The target is a bacterial 8-oxo-dGTP diphosphatase, an enzyme that breaks down an oxidized nucleotide before it can enter DNA. The site spans several strands, neighboring loops and a helical patch, and the binder is a nanobody.

Target sequence: MKHYEVVAAVFTDEQDRIYCARRKNDGELASKWEFPGGKIEAGETSEEALIREIKEELSADIEVLDYITTVNHQYTSFKLTMHAYYTKIKKGNLVLSEHTGEKWLKRKDLMTLDWAPADIPIVEILMKNMG

Starting nanobody: QLQLVETGGGLVKPGGSLRLSCVVSGFTLRNLPMAWVRQAPGKELEWVSTIAQIVDDTLYEDSVRGRFTISTDNAKNTLYLQMSSLKPEDTAVYYCAREGPSPSDEPGTFDPWGQGTQVTVSS

Backbone model:
Amino acid sequence: MKHYEVVAAVFTDEQDRIYCARRKNDGELASKWEFPGGKIEAGETSEEALIREIKEELSADIEVLDYITTVNHQYTSFKLTMHAYYTKIKKGNLVLSEHTGEKWLKRKDLMTLDWAPADIPIVEILMKNMG
Amino acid sequence: QLQLVETGGGLVKPGGSLRLSCVVSGFTLRNLPMAWVRQAPGKELEWVSTIAQIVDDTLYEDSVRGRFTISTDNAKNTLYLQMSSLKPEDTAVYYCAREGPSPSDEPGTFDPWGQGTQVTVSS
């Protein structure tokens, strides 16, 4: 069974709001929200993968901060492991290029969004860690 | 309303080709892995192929690798299975399905399902 490792970036602002993104081309149909990120490629650390993915998707240079959690999901045809980290913008602004929407939400409001199943455990941890 | 509608099945001779289509309504294909599964007469459901967009990859059951190609057209919200070099053992009802995760020690799920399209490979 194929096993994928992915990384997820959790951005916070000065008001401790969490950046939430929805992928482009979700159109008029029901769509899911996610934390930005992607697959760890051969030879990359988690930090390197996050920096690369955020530059590609959101046009920002970032600093990878504290580790949050690792989530494991099992699908019928593959396994998915997701490593989540707090992140901070070093240069630039987050610019939507591959997403149809974004929101900055307070932790208590995160579950008002319809999250991708893989991201839900991260959301739950963020809601419990309300500072 | 969530709907998956398969088309493109039919009767073909061994070595022939077919392209199956699955038009999806009520959700966006990119959000969860999508699969083709099949059920041959008198046999259990068999996973055929998955497109896992969360990791940008495609996966195939060993017996179809190299002969079948799964793809999507996200603008049309449509999943495809291009089948070539068809063999009599490929005869089955083919379904498209959304693949959902399970707890780490349990198999994943398929929900919802289409109604299926019949593929018959015979002389």

Every structure here is predicted, and every verdict on binding is computed from those models rather than measured. Numbering runs sequentially along each chain, not by an antibody scheme. Each step mutates the incumbent, the best nanobody so far.

## Step 1: Ala52Ser

Ala52, in the nanobody's CDR2 loop, rests against target Phe78. What happens if Ala52Ser adds a hydroxyl there?

Computed binding goes down, and alanine stays. The variant has no reliably modelled position on the target, but a polar group plausibly suits the aromatic ring less well than a plain methyl.

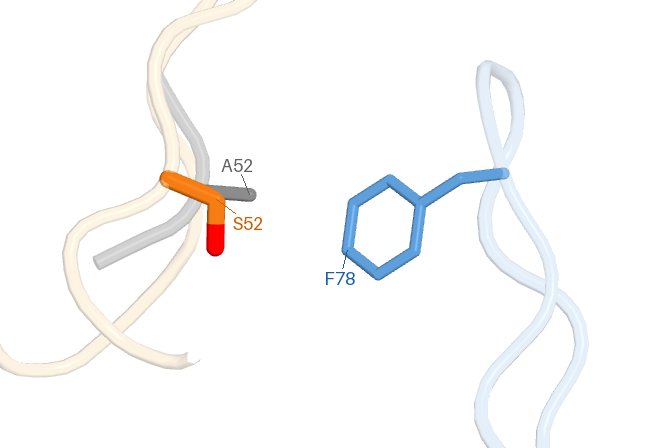
Ala52Ser is shown with the old side chain in gray, the new one in orange and target Phe78 in blue. Each close-up shows one of several predicted models, with close polar atoms joined by dashes; a bond that most other predictions lack is treated as absent in the text.

## Step 2: Gly100Tyr

Gly100 in CDR3 only grazes target Gln74 and Tyr75. How does Gly100Tyr fare, with a ring where there was no side chain?

It comes out ahead in the prediction and becomes the incumbent. The tyrosine brushes the same residues plus target Pro117, while binder Thr28 gains contact with target Asn25. Such light contacts do not clearly explain the gain.

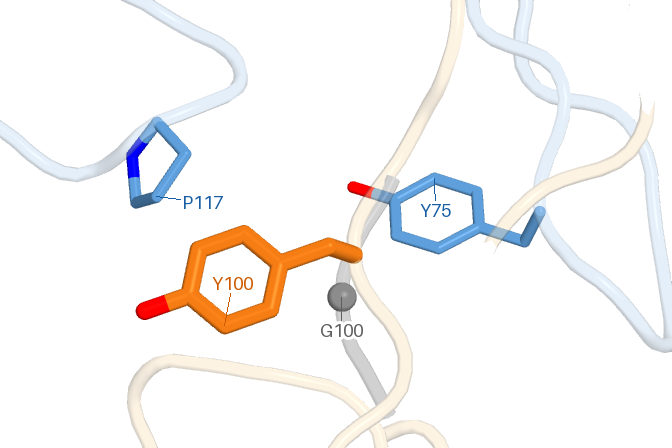
Gly100Tyr appears beside target Tyr75 and Pro117.

## Step 3: Thr50Leu

Thr50 in CDR2 hydrogen-bonds to target Ser77. What does Thr50Leu, with its larger, nonpolar side chain, do?

It is expected to reduce affinity sharply and is dropped. No dependable complex emerges, probably because leucine cannot supply the hydrogen bond and may crowd the target loop.

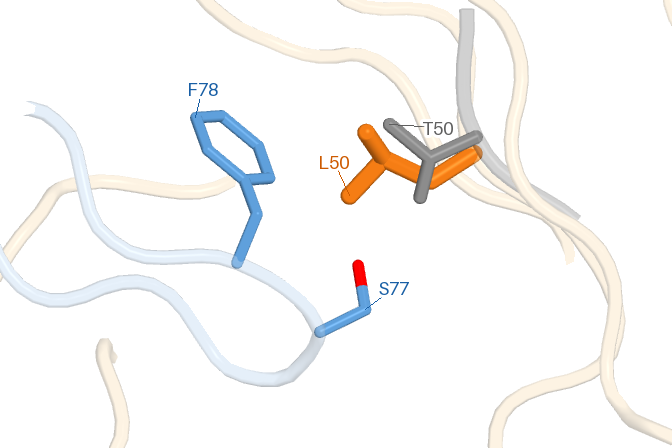
Thr50Leu is drawn with target Ser77 and Phe78.

## Step 4: Pro103Asn

Pro103 in CDR3 lies just within reach of target Asn72. Does the more polar, flexible Pro103Asn change anything?

The variant is a poorer predicted binder, so proline remains. Asparagine makes the same faint contact, although binder Asn74 now meets target Asp26. The loop may give up rigidity for little return.

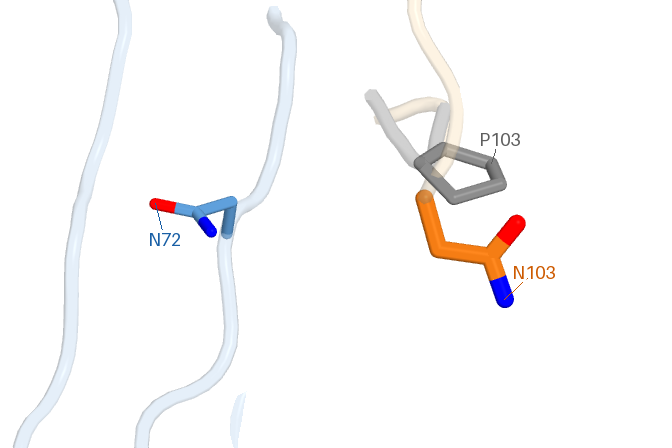
Pro103Asn sits next to target Asn72.

## Step 5: Gly108Tyr

The backbone of Gly108 in CDR3 hydrogen-bonds to target Thr76. Where does Gly108Tyr leave the design?

Computed binding is essentially unchanged, and the incumbent stands. Tyrosine skims target Gln74 and Thr76 without that bond, while binder Ser102 gains a hydrogen bond to the backbone of target Gln74. The changes may offset each other.

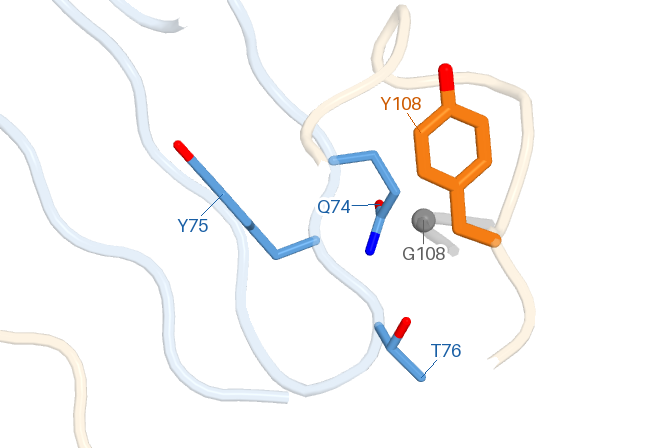
Gly108Tyr is shown with target Gln74, Tyr75 and Thr76.

## Step 6: Ala52Tyr

Return to binder Ala52 and its neighbor, target Phe78. What if Ala52Tyr offers that ring another ring?

The variant falls far behind in the prediction, with no trustworthy bound arrangement. Since serine also loses, the position seems to need something both small and nonpolar, and alanine is retained.

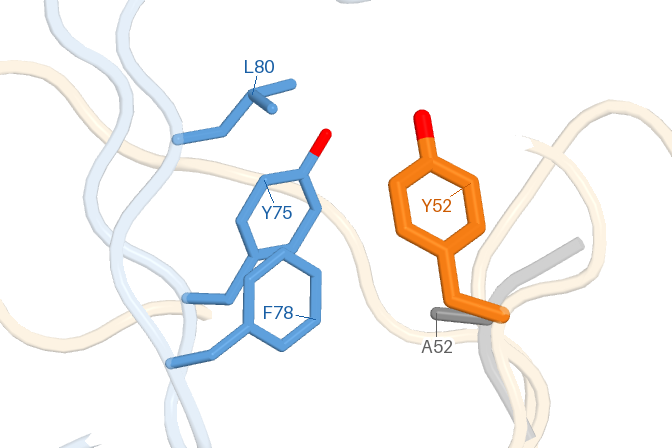
Ala52Tyr appears among target Tyr75, Phe78 and Leu80.

## Step 7: Asp57Leu and Phe110Leu

Asp57 in CDR2 forms a salt bridge with target Lys2, and both touches and hydrogen-bonds to target Tyr4. Phe110 in CDR3 leans on target Thr76. How do Asp57Leu and Phe110Leu fare together?

Computed binding drops steeply, and neither is kept. The nanobody cannot be placed with confidence. Losing the aspartate's polar bonds is a plausible cause, but this step cannot divide the blame.

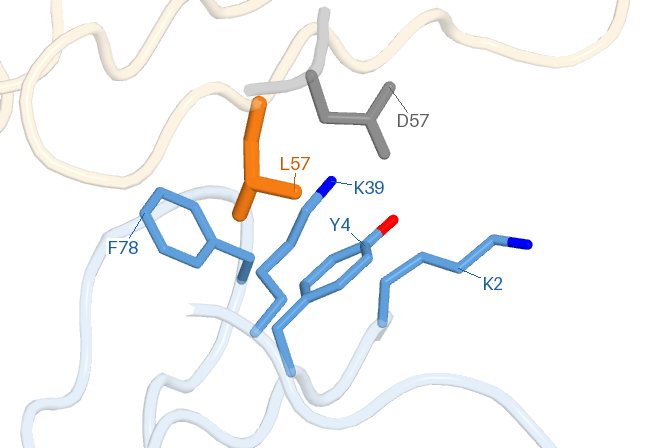
Asp57Leu is drawn with target Lys2, Tyr4, Lys39 and Phe78.

## Step 8: Asp57Phe

Now Asp57Phe alone changes the residue that engages target Lys2 and Tyr4. What comes of trading its charge for a ring?

This is expected to hurt badly, so aspartate stays. Again the docking is uncertain. Changing position 57 is enough for a large loss, which suggests that hydrophobic bulk cannot replace its salt bridge and hydrogen bond.

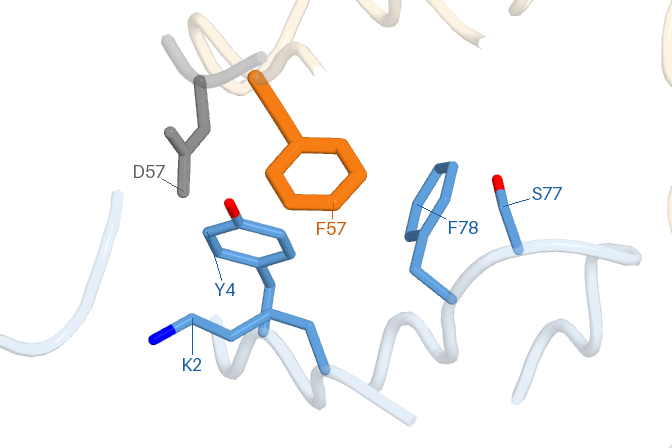
Asp57Phe is shown near target Lys2, Tyr4, Ser77 and Phe78.

## Step 9: Leu59Tyr

Leu59 in CDR2 nestles against target Lys2, Ser77 and Phe78. How does this patch respond to Leu59Tyr?

The result is a much poorer predicted binder, and it is set aside. With no reliable complex to inspect, we can only infer that the long, rigid ring fits less well than branched leucine.

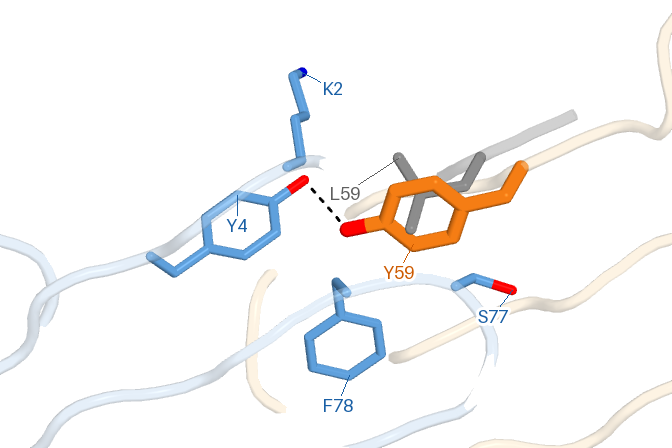
Leu59Tyr appears with target Lys2, Tyr4, Ser77 and Phe78.

## Step 10: Thr28Ser

Thr28 in CDR1 touches target Asn25 and hydrogen-bonds to the backbone of target Ala30. Does it matter if Thr28Ser removes a methyl group?

Computed binding goes up, making this the incumbent. Serine hydrogen-bonds to target Asp26, and binder Arg30 gains a salt bridge to that aspartate, though it now lies near target Lys24 instead of the similarly positive Arg23. The smaller residue may let CDR1 settle into better polar pairings.

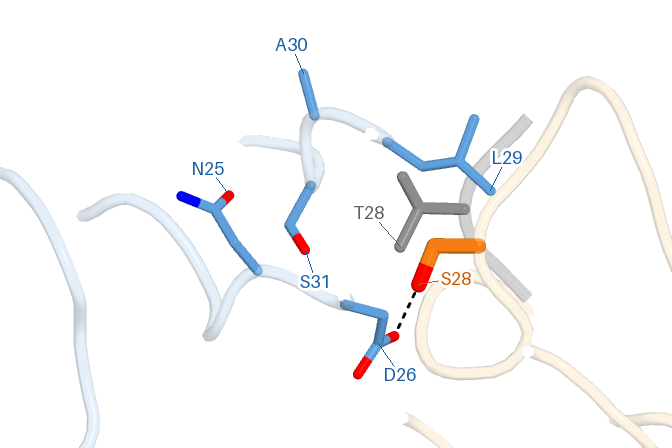
Thr28Ser is drawn with target Asn25, Asp26, Leu29, Ala30 and Ser31.

## Step 11: Asp105Leu

Asp105 in CDR3 has only a glancing contact with target Gln74. What follows when Asp105Leu makes it hydrophobic?

The mutation is expected to reduce affinity and is discarded. Leucine finds no lasting partner, and some CDR1 contacts shift. A nonpolar group left in water may be the cost, but the contacts do not settle it.

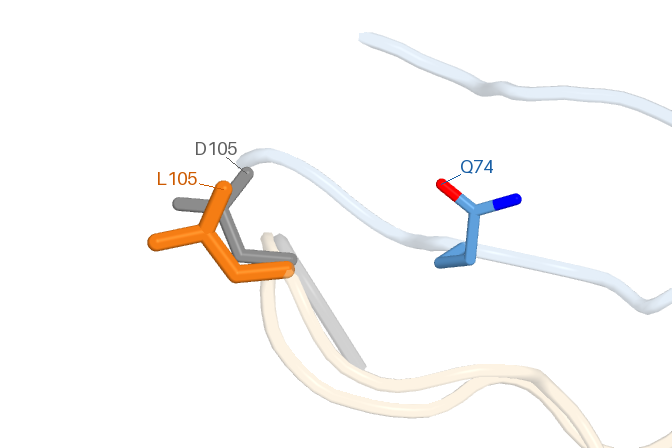
Asp105Leu is shown with target Gln74.

## Step 12: Asn31Tyr and Leu32Met

In CDR1, Asn31 touches target Lys32 and hydrogen-bonds through its backbone to target Arg23, while Leu32 lies against target Pro117. What do Asn31Tyr and Leu32Met do as a pair?

They are expected to enhance affinity, and both join the incumbent. Tyr31 hydrogen-bonds to the backbone of target Lys32 and lies across that residue and target Ala116 and Pro117. Met32 keeps the proline contact, while binder Tyr100 loses its own. The ring's broader coverage may explain the gain, though neither mutation is tested alone.

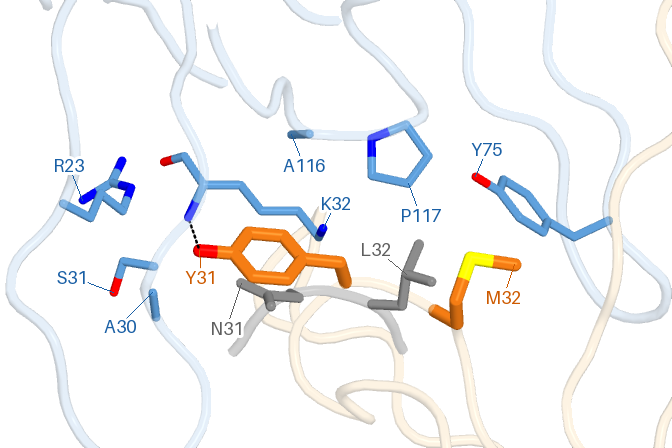
Asn31Tyr and Leu32Met appear with target residues including Arg23, Lys32, Ala116 and Pro117.

## Step 13: Pro103Tyr

Binder Pro103 still scarcely reaches target Asn72. What should we expect from Pro103Tyr?

It yields a better predicted binder and is carried forward. Tyrosine lies against target Val71, His73 and Pro121 and hydrogen-bonds to the histidine. Binder Gly108 also gains backbone bonds to target Gln74 and Thr76. Unlike asparagine, the ring apparently reaches enough new surface to repay the loss of proline.

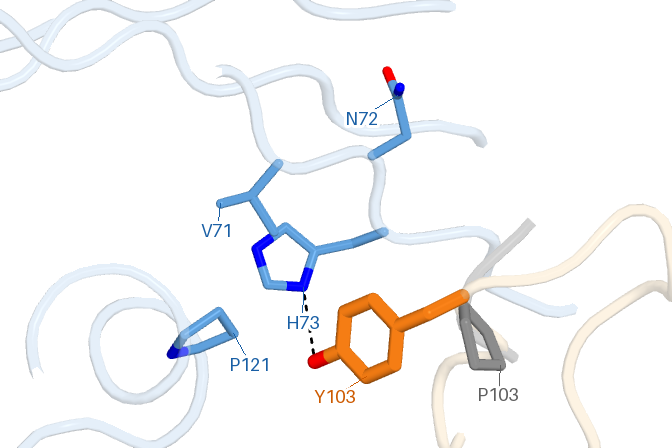
Pro103Tyr is drawn with target Val71, Asn72, His73 and Pro121.

## Step 14: Leu59Tyr

CDR1 and CDR3 have changed, while binder Leu59 still meets target Lys2, Ser77 and Phe78. How does Leu59Tyr do in this setting?

Once more it comes out far behind in the prediction, and leucine stays. Tyrosine reaches and hydrogen-bonds to target Tyr4, but leaves target Lys2. Meanwhile target Ser77 loses its contact with binder Trp47, its hydrogen bond with binder Thr50 and its backbone bond with binder Glu99. The ring seems to win its new partner by disturbing a more valuable network.

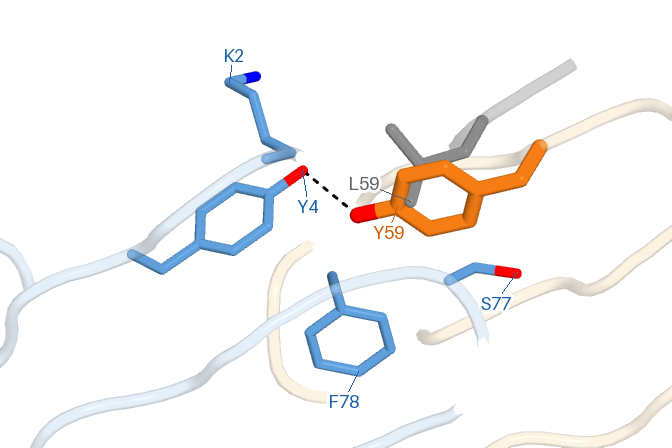
Leu59Tyr is shown among target Lys2, Tyr4, Ser77 and Phe78.

## Step 15: Arg30Asn and Val55Ile

Arg30 in CDR1 forms a salt bridge with target Asp26. Val55 in CDR2 touches target Tyr4 and Leu80, and its backbone hydrogen-bonds to target Lys39. What is the net effect of Arg30Asn with Val55Ile?

Computed binding goes down, and the pair is dropped. Isoleucine keeps valine's contacts and adds target Phe78, but asparagine has no stable partner. The missing salt bridge is the likelier cause, although the mutations are not separated.

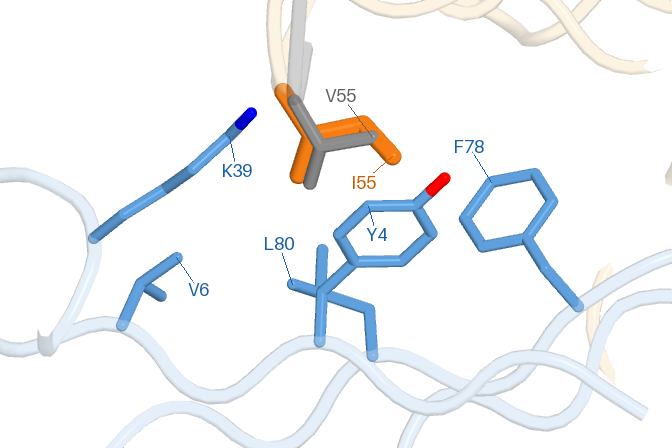
Val55Ile appears with target Tyr4, Val6, Lys39, Phe78 and Leu80.

## Step 16: Gly108Asp

Binder Gly108 now makes backbone hydrogen bonds to target Gln74 and Thr76. What happens when Gly108Asp adds a charge?

It is expected to hurt, so glycine remains. Aspartate holds no consistent contact, and binder Tyr103 slips away from target Val71 and Pro121. Because tyrosine is tolerated here in an earlier incumbent, size alone is an unlikely explanation. The charge may unsettle the loop's present arrangement.

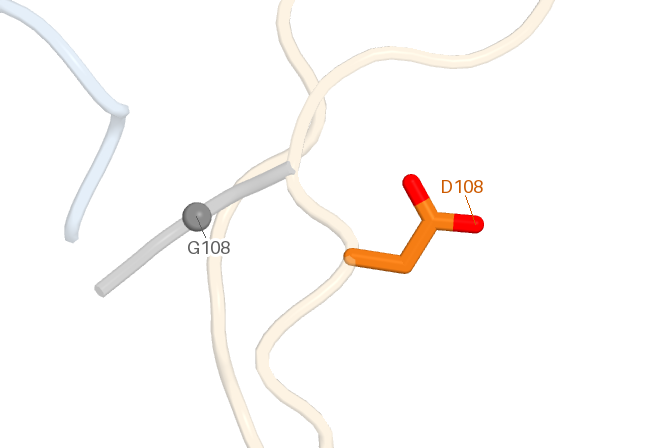
Gly108Asp is shown with the old binder laid onto the new pose and no target residue close enough to draw.

## Step 17: Phe27Trp

Phe27 in CDR1 lightly brushes target Leu29. Does the larger ring of Phe27Trp make a difference?

The two designs are about level in the prediction, and the incumbent stands. Tryptophan makes no persistent target contact, though binder Ile54 picks up target Leu80. Position 27 probably contributes little directly.

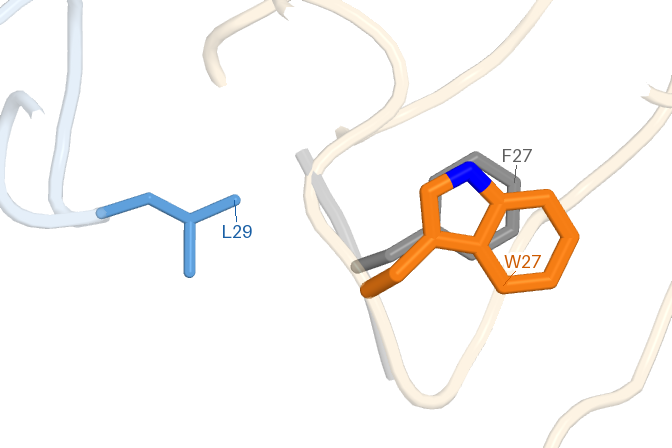
Phe27Trp is drawn with target Leu29.

## Step 18: Glu99Trp

Glu99 in CDR3 lies along target Tyr75, Thr76 and Ser77, hydrogen-bonding to the backbone of the latter two and to the serine's side chain. How does Glu99Trp compare?

Computed binding falls sharply, and glutamate is kept. No convincing complex is modelled. Tryptophan presumably cannot reproduce the carboxylate's hydrogen bonds and may be too bulky for this loop.

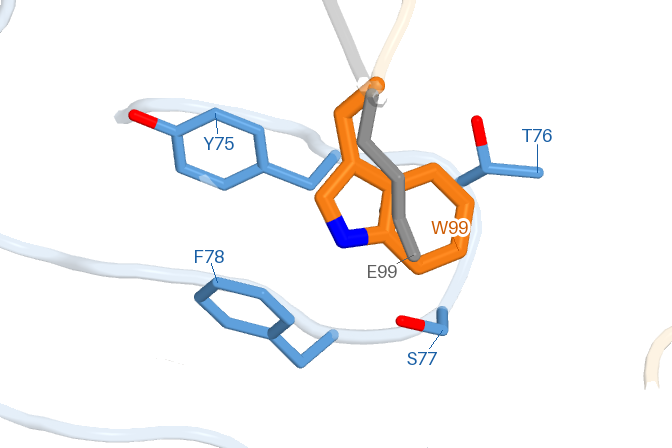
The Glu99Trp variant is laid onto the earlier design's pose, beside target Tyr75, Thr76, Ser77 and Phe78.

## What the target wants

The best design overall is the incumbent from step 13, carrying Thr28Ser, Asn31Tyr, Leu32Met, Gly100Tyr and Pro103Tyr. It is a far better predicted binder than the start, with a confidently modelled interface.

Final nanobody: QLQLVETGGGLVKPGGSLRLSCVVSGFSLRYMPMAWVRQAPGKELEWVSTIAQIVDDTLYEDSVRGRFTISTDNAKNTLYLQMSSLKPEDTAVYYCAREYPSYSDEPGTFDPWGQGTQVTVSS

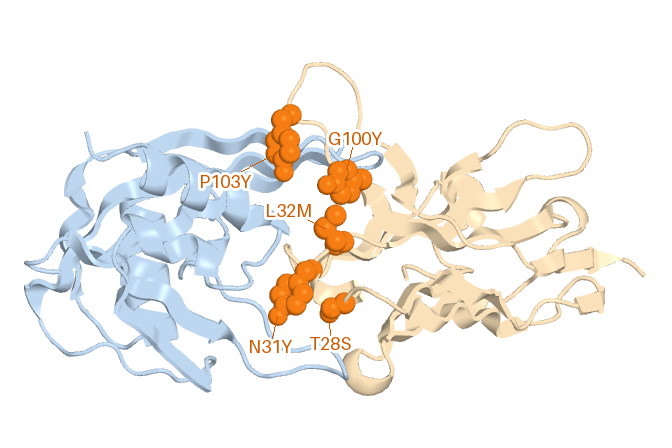
The whole final complex shows the target in pale blue, the binder in pale orange and the side chains that differ from the start as orange spheres.

The predictions favor a closely fitted core around the target stretch from Tyr75 to Phe78. On the binder, that means Thr50 and Glu99 for hydrogen bonds, a small nonpolar Ala52 and a branched Leu59, with an acidic Asp57 to engage target Lys2 and Tyr4.

Around that core, they favor binder Ser28 and a positive Arg30 near target Asp26, and the binder pair Tyr31 and Met32 over target Pro117. In CDR3 they favor Tyr103 reaching target His73 and Pro121, Tyr100 for less evident reasons, and Gly108 over aspartate.

They argue against enlarging the core side chains, trading bonded polar groups for hydrophobic bulk, and introducing residues that find no partner on the target.